Substitutions in a nanobody against a bacteriophage Mu GpT domain-containing protein

The target was a bacteriophage Mu GpT domain-containing protein from a marine sediment metagenome.

Target sequence: MAYTQFTRAQVRTLAYERLDNNTKLWRTDEVNRLINEALRTFNALTGYWKVRVGPIATVADQVFYPLPGTMTNPMVAQWNGKSLNFASLFSMDYSRRAWQSETTTSGGEVPDEPKIWIPVGLTQFAIWPADAVAANSLLFDGVATTPVMSDDGDFIDIGSDELQSILDYVQHLAAFKEGGQEHENTGLLFKNFLKAAAERNGLLLANNAFRAWMGLDKRERQVPQRKREGVGAR

Starting nanobody, numbered sequentially rather than by an antibody scheme: QVQLQESGGGLVQPGGSLRLSCIASGRNFNRYSMGWFRQVPGKERTFVSGIDWYFGDTYYVNSVKGRFTISRDRAKNTVYLQMNSLKPEDTAVYYCAAYEPFSTADYWGQGTQVTVSS

In silico complex, binder last:
Amino acid sequence: MAYTQFTRAQVRTLAYERLDNNTKLWRTDEVNRLINEALRTFNALTGYWKVRVGPIATVADQVFYPLPGTMTNPMVAQWNGKSLNFASLFSMDYSRRAWQSETTTSGGEVPDEPKIWIPVGLTQFAIWPADAVAANSLLFDGVATTPVMSDDGDFIDIGSDELQSILDYVQHLAAFKEGGQEHENTGLLFKNFLKAAAERNGLLLANNAFRAWMGLDKRERQVPQRKREGVGAR
Amino acid sequence: QVQLQESGGGLVQPGGSLRLSCIASGRNFNRYSMGWFRQVPGKERTFVSGIDWYFGDTYYVNSVKGRFTISRDRAKNTVYLQMNSLKPEDTAVYYCAAYEPFSTADYWGQGTQVTVSS
Repeated sequence: MAYTQFTRAQVRTLAYERLDNNTKLWRTDEVNRLINEALRTFNALTGYWKVRVGPIATVADQVFYPLPGTMTNPMVAQWNGKSLNFASLFSMDYSRRAWQSETTTSGGEVPDEPKIWIPVGLTQFAIWPADAVAANSLLFDGVATTPVMSDDGDFIDIGSDELQSILDYVQHLAAFKEGGQEHENTGLLFKNFLKAAAERNGLLLANNAFRAWMGLDKRERQVPQRKREGVGAR
Repeated sequence: QVQLQESGGGLVQPGGSLRLSCIASGRNFNRYSMGWFRQVPGKERTFVSGIDWYFGDTYYVNSVKGRFTISRDRAKNTVYLQMNSLKPEDTAVYYCAAYEPFSTADYWGQGTQVTVSS
């Protein structure tokens, strides 16, 4: 099957076909919840759904900005197309106590452009130094919150191979209601789902351009070998 | 593989309104950010407004905030830019764009001219 959008109703129909169309044993709302649980588990294992937040316009001298709830794990931040370095709130407070009052016009050893971004709890981020010139561009890429199919017309952005793996897991989860033996009998479906998730993860982490941009490879060649390390350990 | 077609540009007097449309074809757009950029001859394209296709969060450059409204119709694969209180400074070619997170590849439409003059 070529890449296509699938509605919740379509996914549920496919799920019921694997469950012998037994709508008495599995109610519609239960199957809908199993679909969303399978999507949530797949996203947790793979970071499959990603989002770009922004551009967000900077405000003069503003330090803290809200992070939209649609992003659960920001990974890359840019200011006017230039990458910002990550720092923790603790690291910033420990190393530079006055950082919250510093702006791009402070002078001295304070940079004239933002250089660092700092996640603050789950709902905010900060930049350092604060941008003294408003309306510059902040851009974040990261893992999105998992799509929730709330209505029968909601679409899922997933390829047909990944859909089959999602349906395998839905069937495995549904088998629990038939009893522990049937749940165990569907163990191959769970293994298929885990294999598909592992293959998706491997493709992302094997991207040499991505790893080079993130600097993930530069230190491994310098570490003394104490035991064998796999490609994925980089 | 993503193709974008803009429409709705034209000549309008200061204070007037226009609505730009961008029809997308090709792939499922749940993973895209979509938006509008504008370009004055001899200058770089600049960001105007953006929307996350699936979640619907909206973003605006400060100079258009409160005057422009971006929206989408997911059933029609269409993004709209409602431009109110237009100023001569808004005169430009407006481009629709789409991109996936972490991608270095962007998709652009052909552009539509917006001219604001007396």

Every structure and outcome here came from a model's prediction, not from an experiment.

The first mutant combined Tyr54His and Tyr59Gly in the nanobody's CDR2, and predicted binding moved downward from the starting design. Tyr54 had rested on target Pro147 and hydrogen-bonded to the Val148 backbone, while Tyr59 had covered target Val53, Gly54 and Pro55. The mutant could not be placed reliably, perhaps because glycine left nothing to cover that patch.

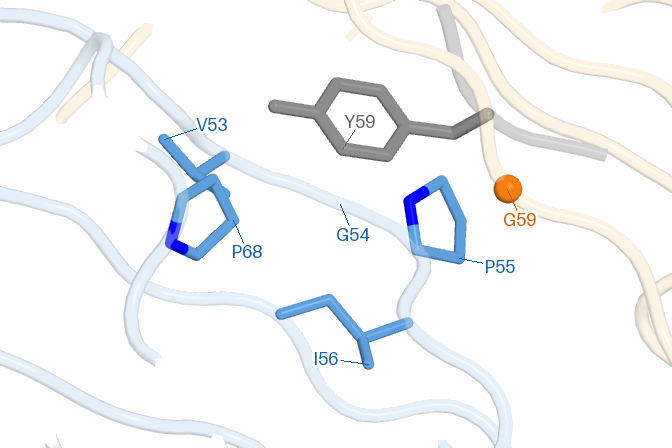
Tyr59Gly near target Val53, Gly54 and Pro55, with the old side chain in gray, the new residue in orange and target residues in blue. In every panel, a dashed line is a polar contact in that particular model; a bond that most other predictions lack is treated as absent in the text.

When Asn28Lys and Tyr54Gly were introduced, the modelled complex was weaker. Asn28 in CDR1 had sat against target Tyr3 and Asp157. A lysine might pair with that aspartate, but no dependable binding geometry emerged to show it, and losing the Tyr54 side chain could have outweighed any benefit.

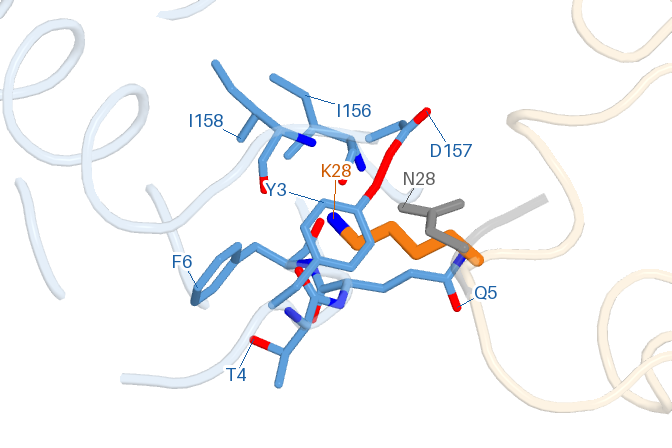
Asn28Lys superimposed on the starting pose, near target Tyr3 and Asp157.

The Tyr59Asp and Phe102Tyr mutant was predicted to underperform the starting design. Phe102 in CDR3 had nestled among target Lys50, Met75, Val76, Asp141 and Gly142. Both substitutions brought polar groups to partly nonpolar surfaces, a plausible cost, although the new contacts were uncertain.

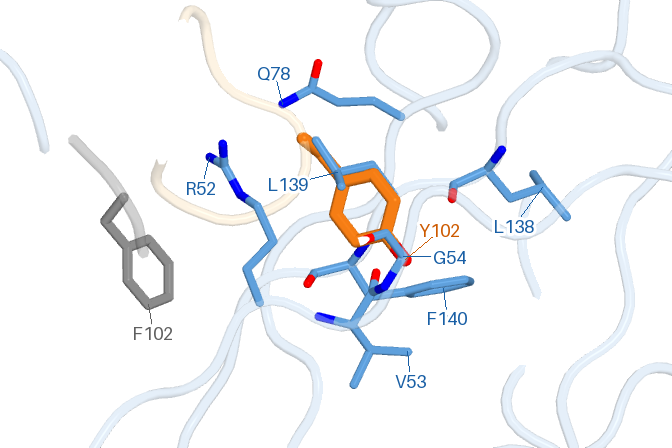
Phe102Tyr superimposed on the starting pose, with target Arg52, Val53 and Leu139.

Asp57Gln alone made the binder superior in predicted binding, and this mutant became the current lead. Asp57 had hydrogen-bonded to target Thr70, whereas the glutamine made no lasting contact. The contacts did not explain the gain, though shedding a negative charge may have helped.

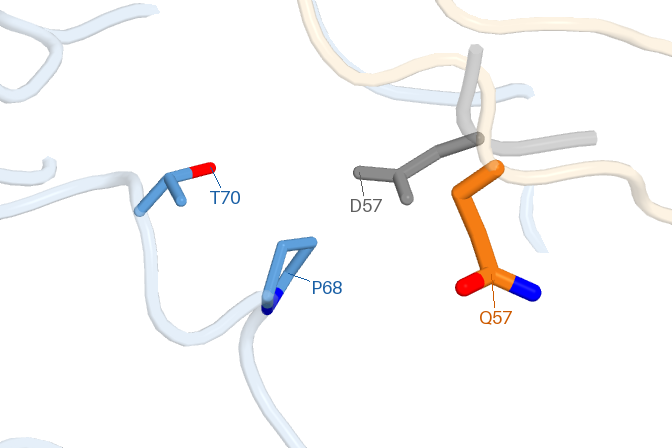
Asp57Gln beside target Pro68 and Thr70.

After Trp53His and Tyr59Trp, computed binding moved upward, and both were kept. Trp53 had made no stable contact, and His53 only grazed target Lys50 and Asp157. Trp59 still lay on target Val53 and Gly54, but reached Pro68 in place of Pro55 and Ile56. The nanobody also shifted, bringing Asp52 onto target Val51, Tyr54 onto target Trp49, and Gln57 into a hydrogen bond with target Thr70. The broader indole probably suited its nonpolar patch, but neither substitution was tested alone.

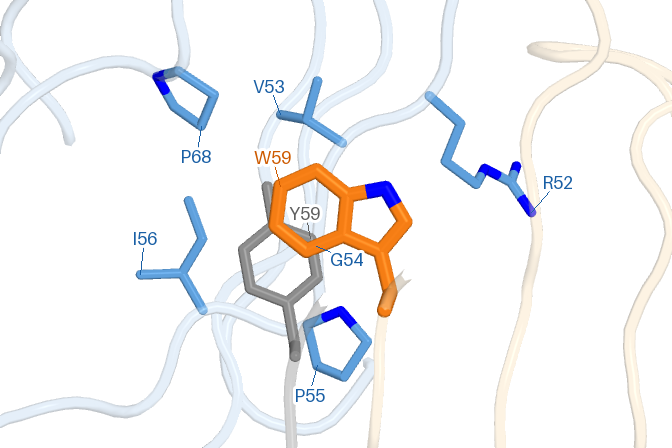
Tyr59Trp with target Val53, Gly54, Pro55 and Pro68.

With Asp52Thr and Tyr54Phe introduced, the predicted complex was far weaker. Asp52 had leaned on target Val51, and Tyr54 on target Trp49, Pro147 and Asp157. The mutant had no reliable placement. Branched threonine might have distorted CDR2, but its effect could not be separated from that of the phenylalanine.

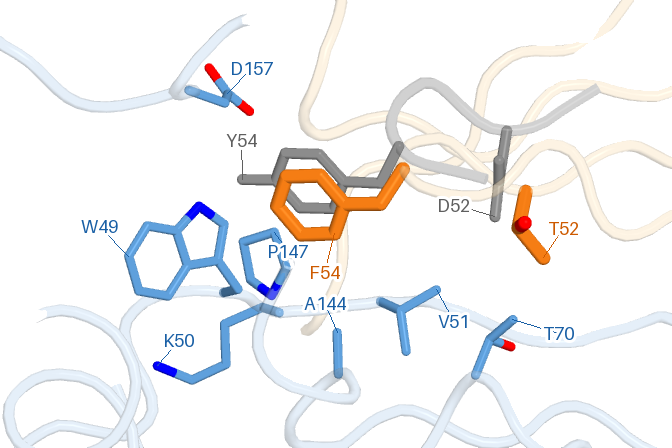
Asp52Thr and Tyr54Phe near target Trp49, Val51 and Pro147.

The mutant carrying Asn28Thr and Trp59Tyr underperformed the current lead in modelled binding. Asn28 had touched target Tyr3 and hydrogen-bonded to its backbone, and threonine did neither. Tyr59 retained target Val53 and Gly54 but lost Pro68, while Gln57 let go of target Thr70. Either loop's losses could have accounted for the decline.

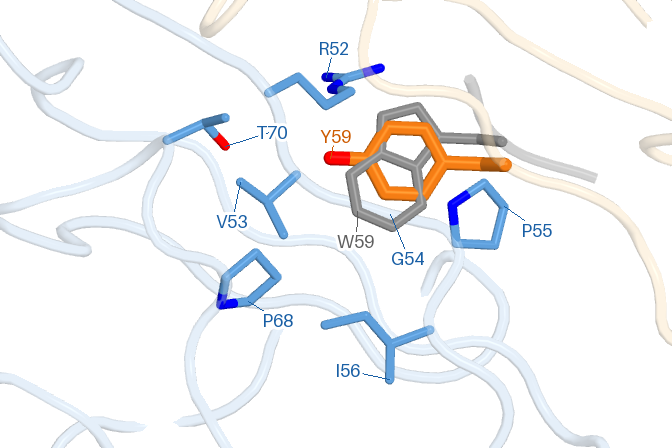
Trp59Tyr with target Val53, Gly54, Pro68 and Thr70.

Gln57Ser with Glu100Leu was expected to make the binder superior to the current lead, and both were carried forward. Serine gave up the hydrogen bond to target Thr70 and only brushed it. Leu100 lightly touched target Arg52, where Glu100 had had no steady partner, and Asp52 came away from target Val51. These contacts offered little explanation, though once again an acidic side chain had gone.

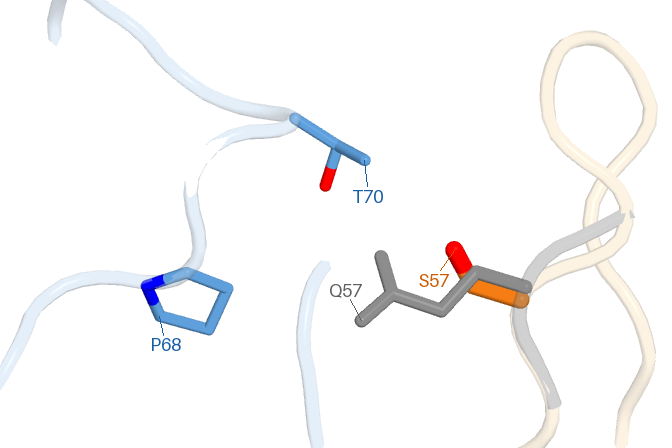
Gln57Ser beside target Pro68 and Thr70.

Per the model, binding moved sharply downward after Phe55Thr and Pro101Tyr. Phe55 had lain among target Val51, Thr70, Ala144 and Thr145, and Pro101 against target Lys50, Val51, Arg52 and Asp141. No convincing arrangement remained. Threonine was probably too small to replace the ring, and tyrosine may have been too bulky for the proline's place.

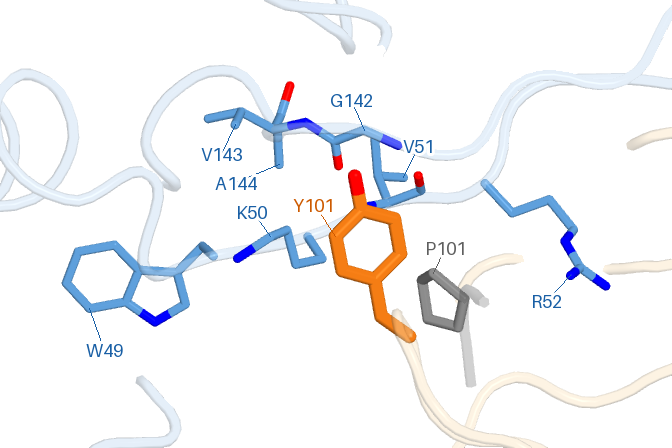
Pro101Tyr superimposed on the current lead's pose, near target Lys50, Val51 and Arg52.

When Asn30Tyr and Phe55Ala went in, the computed complex was much weaker. Asn30 had touched target Phe155, while Tyr30 met target Thr4 and Gln5 and hydrogen-bonded to the former. Tyr54 also gained target Ala144. Ala55, however, kept none of the phenylalanine's contacts, suggesting that the additions could not repay the loss of that hydrophobic packing.

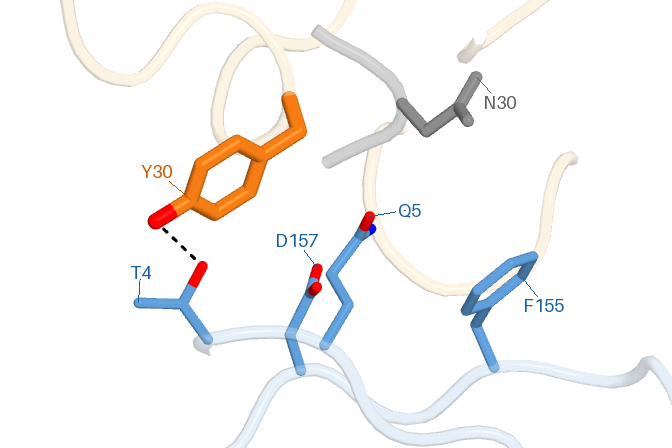
Asn30Tyr with target Thr4, Gln5 and Phe155.

The Ser57Gly mutant was predicted to underperform the current lead by a wide margin. Serine had scarcely reached target Thr70, so lost contact did not explain why the nanobody no longer had a well-defined position. Glycine's extra backbone freedom may have loosened CDR2.

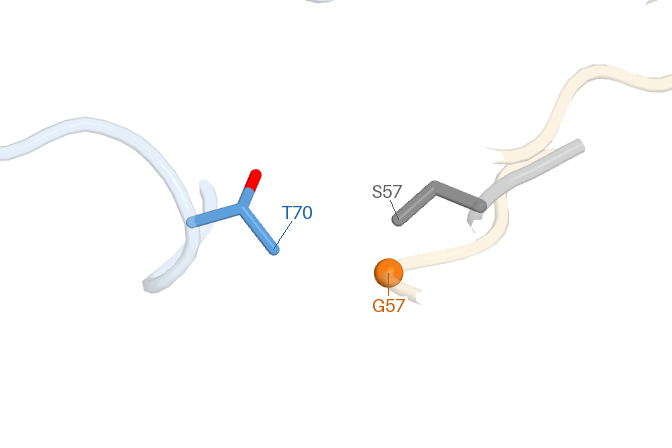
Ser57Gly beside target Thr70.

Ser103Pro made the binder far inferior in predicted binding. The Ser103 backbone had hydrogen-bonded to target Arg52, and the mutant's placement was uncertain. Proline lacks an amide hydrogen and restricts the backbone, so it could have broken that bond or bent CDR3.

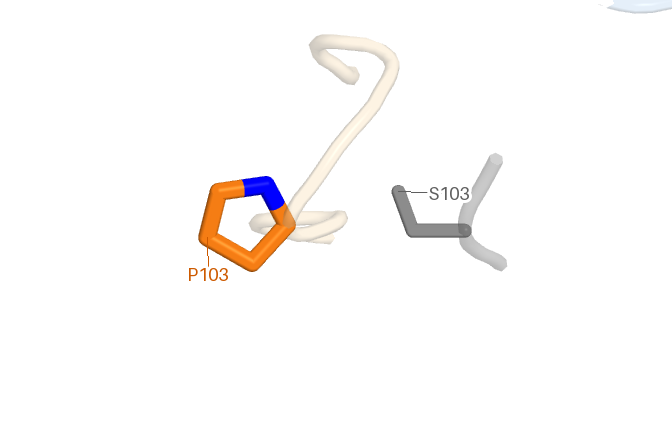
Ser103Pro superimposed on the current lead's pose, with no target residue close enough to draw.

Modelled binding fell steeply after Pro101Phe and Phe102Ile. The original pair had covered target Lys50 through Arg52, Met75, Val76, Asp141 and Gly142, with a hydrogen bond from the Phe102 backbone to target Asp141. No trustworthy complex emerged. Both replacements were hydrophobic, which suggested that this surface needed a particular shape as well.

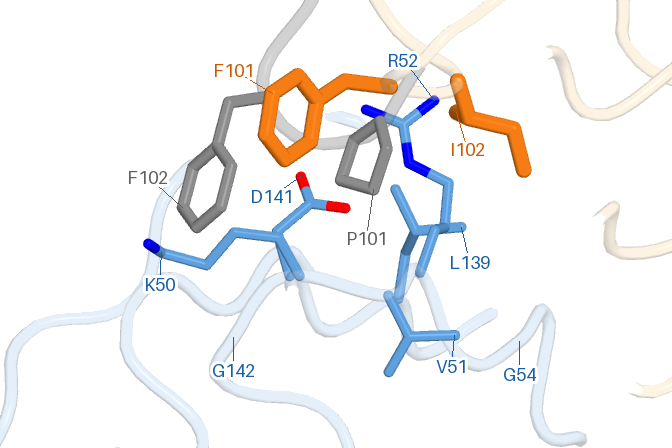
Pro101Phe and Phe102Ile superimposed on the current lead's pose, near target Lys50, Arg52 and Asp141.

When Tyr54Leu was introduced alone, the predicted complex was tighter, and the substitution was kept. Tyrosine had contacted target Trp49 and Pro147, whereas leucine held only Trp49. Meanwhile, Asp52 regained target Val51, and His53 formed a hydrogen bond to the backbone of target Lys50. The smaller nonpolar side chain apparently let its neighbours settle closer.

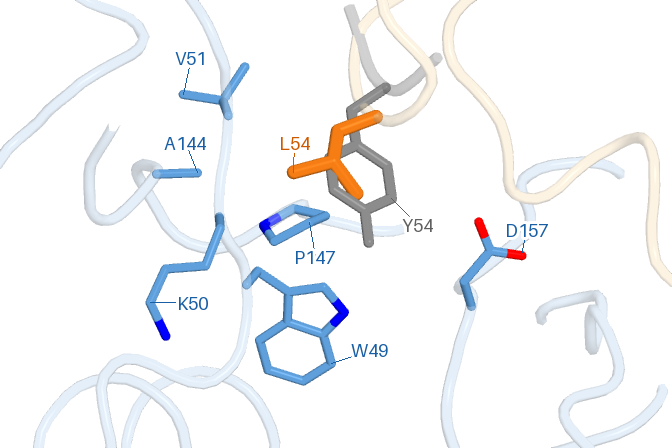
Tyr54Leu with target Trp49, Lys50, Val51 and Pro147.

That mutant was the best overall, with a confidently modelled interface and far better predicted binding than the start. It carried Trp53His, Tyr54Leu, Asp57Ser, Tyr59Trp and Glu100Leu.

Final sequence: QVQLQESGGGLVQPGGSLRLSCIASGRNFNRYSMGWFRQVPGKERTFVSGIDHLFGSTWYVNSVKGRFTISRDRAKNTVYLQMNSLKPEDTAVYYCAAYLPFSTADYWGQGTQVTVSS

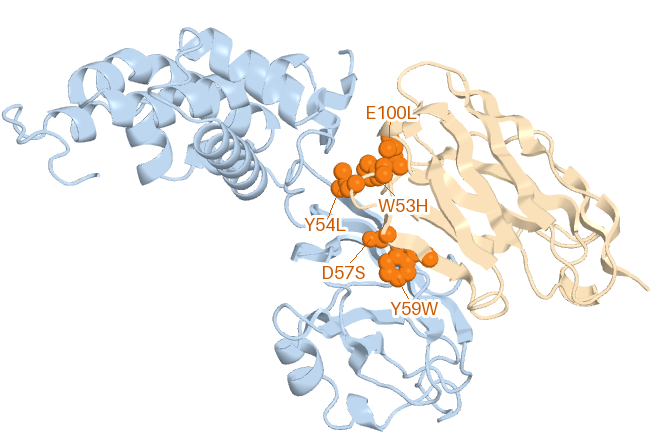
The final complex, with the target in pale blue, the nanobody in pale orange and side chains that differ from the start as orange spheres.

Overall, the predictions favored an interface carried by well-fitted rings: Phe55 against target Val51, Thr70 and Ala144, Trp59 across target Val53 to Pro55 and Pro68, and Pro101 with Phe102 over the target strands bearing Lys50, Met75 and Asp141. They also favored Asn28 and His53 as polar partners for the target backbone, although all these preferences rested on paired substitutions. Single substitutions supported a medium-sized nonpolar leucine at binder position 54, against target Trp49, and a neutral polar residue at 57.

The predictions disfavored glycine at binder position 57 and proline at 103, along with mutants that shrank residue 55 or 59 or reshaped the Pro101 and Phe102 pair. Extra CDR1 contacts did not rescue a design stripped of its Phe55 ring.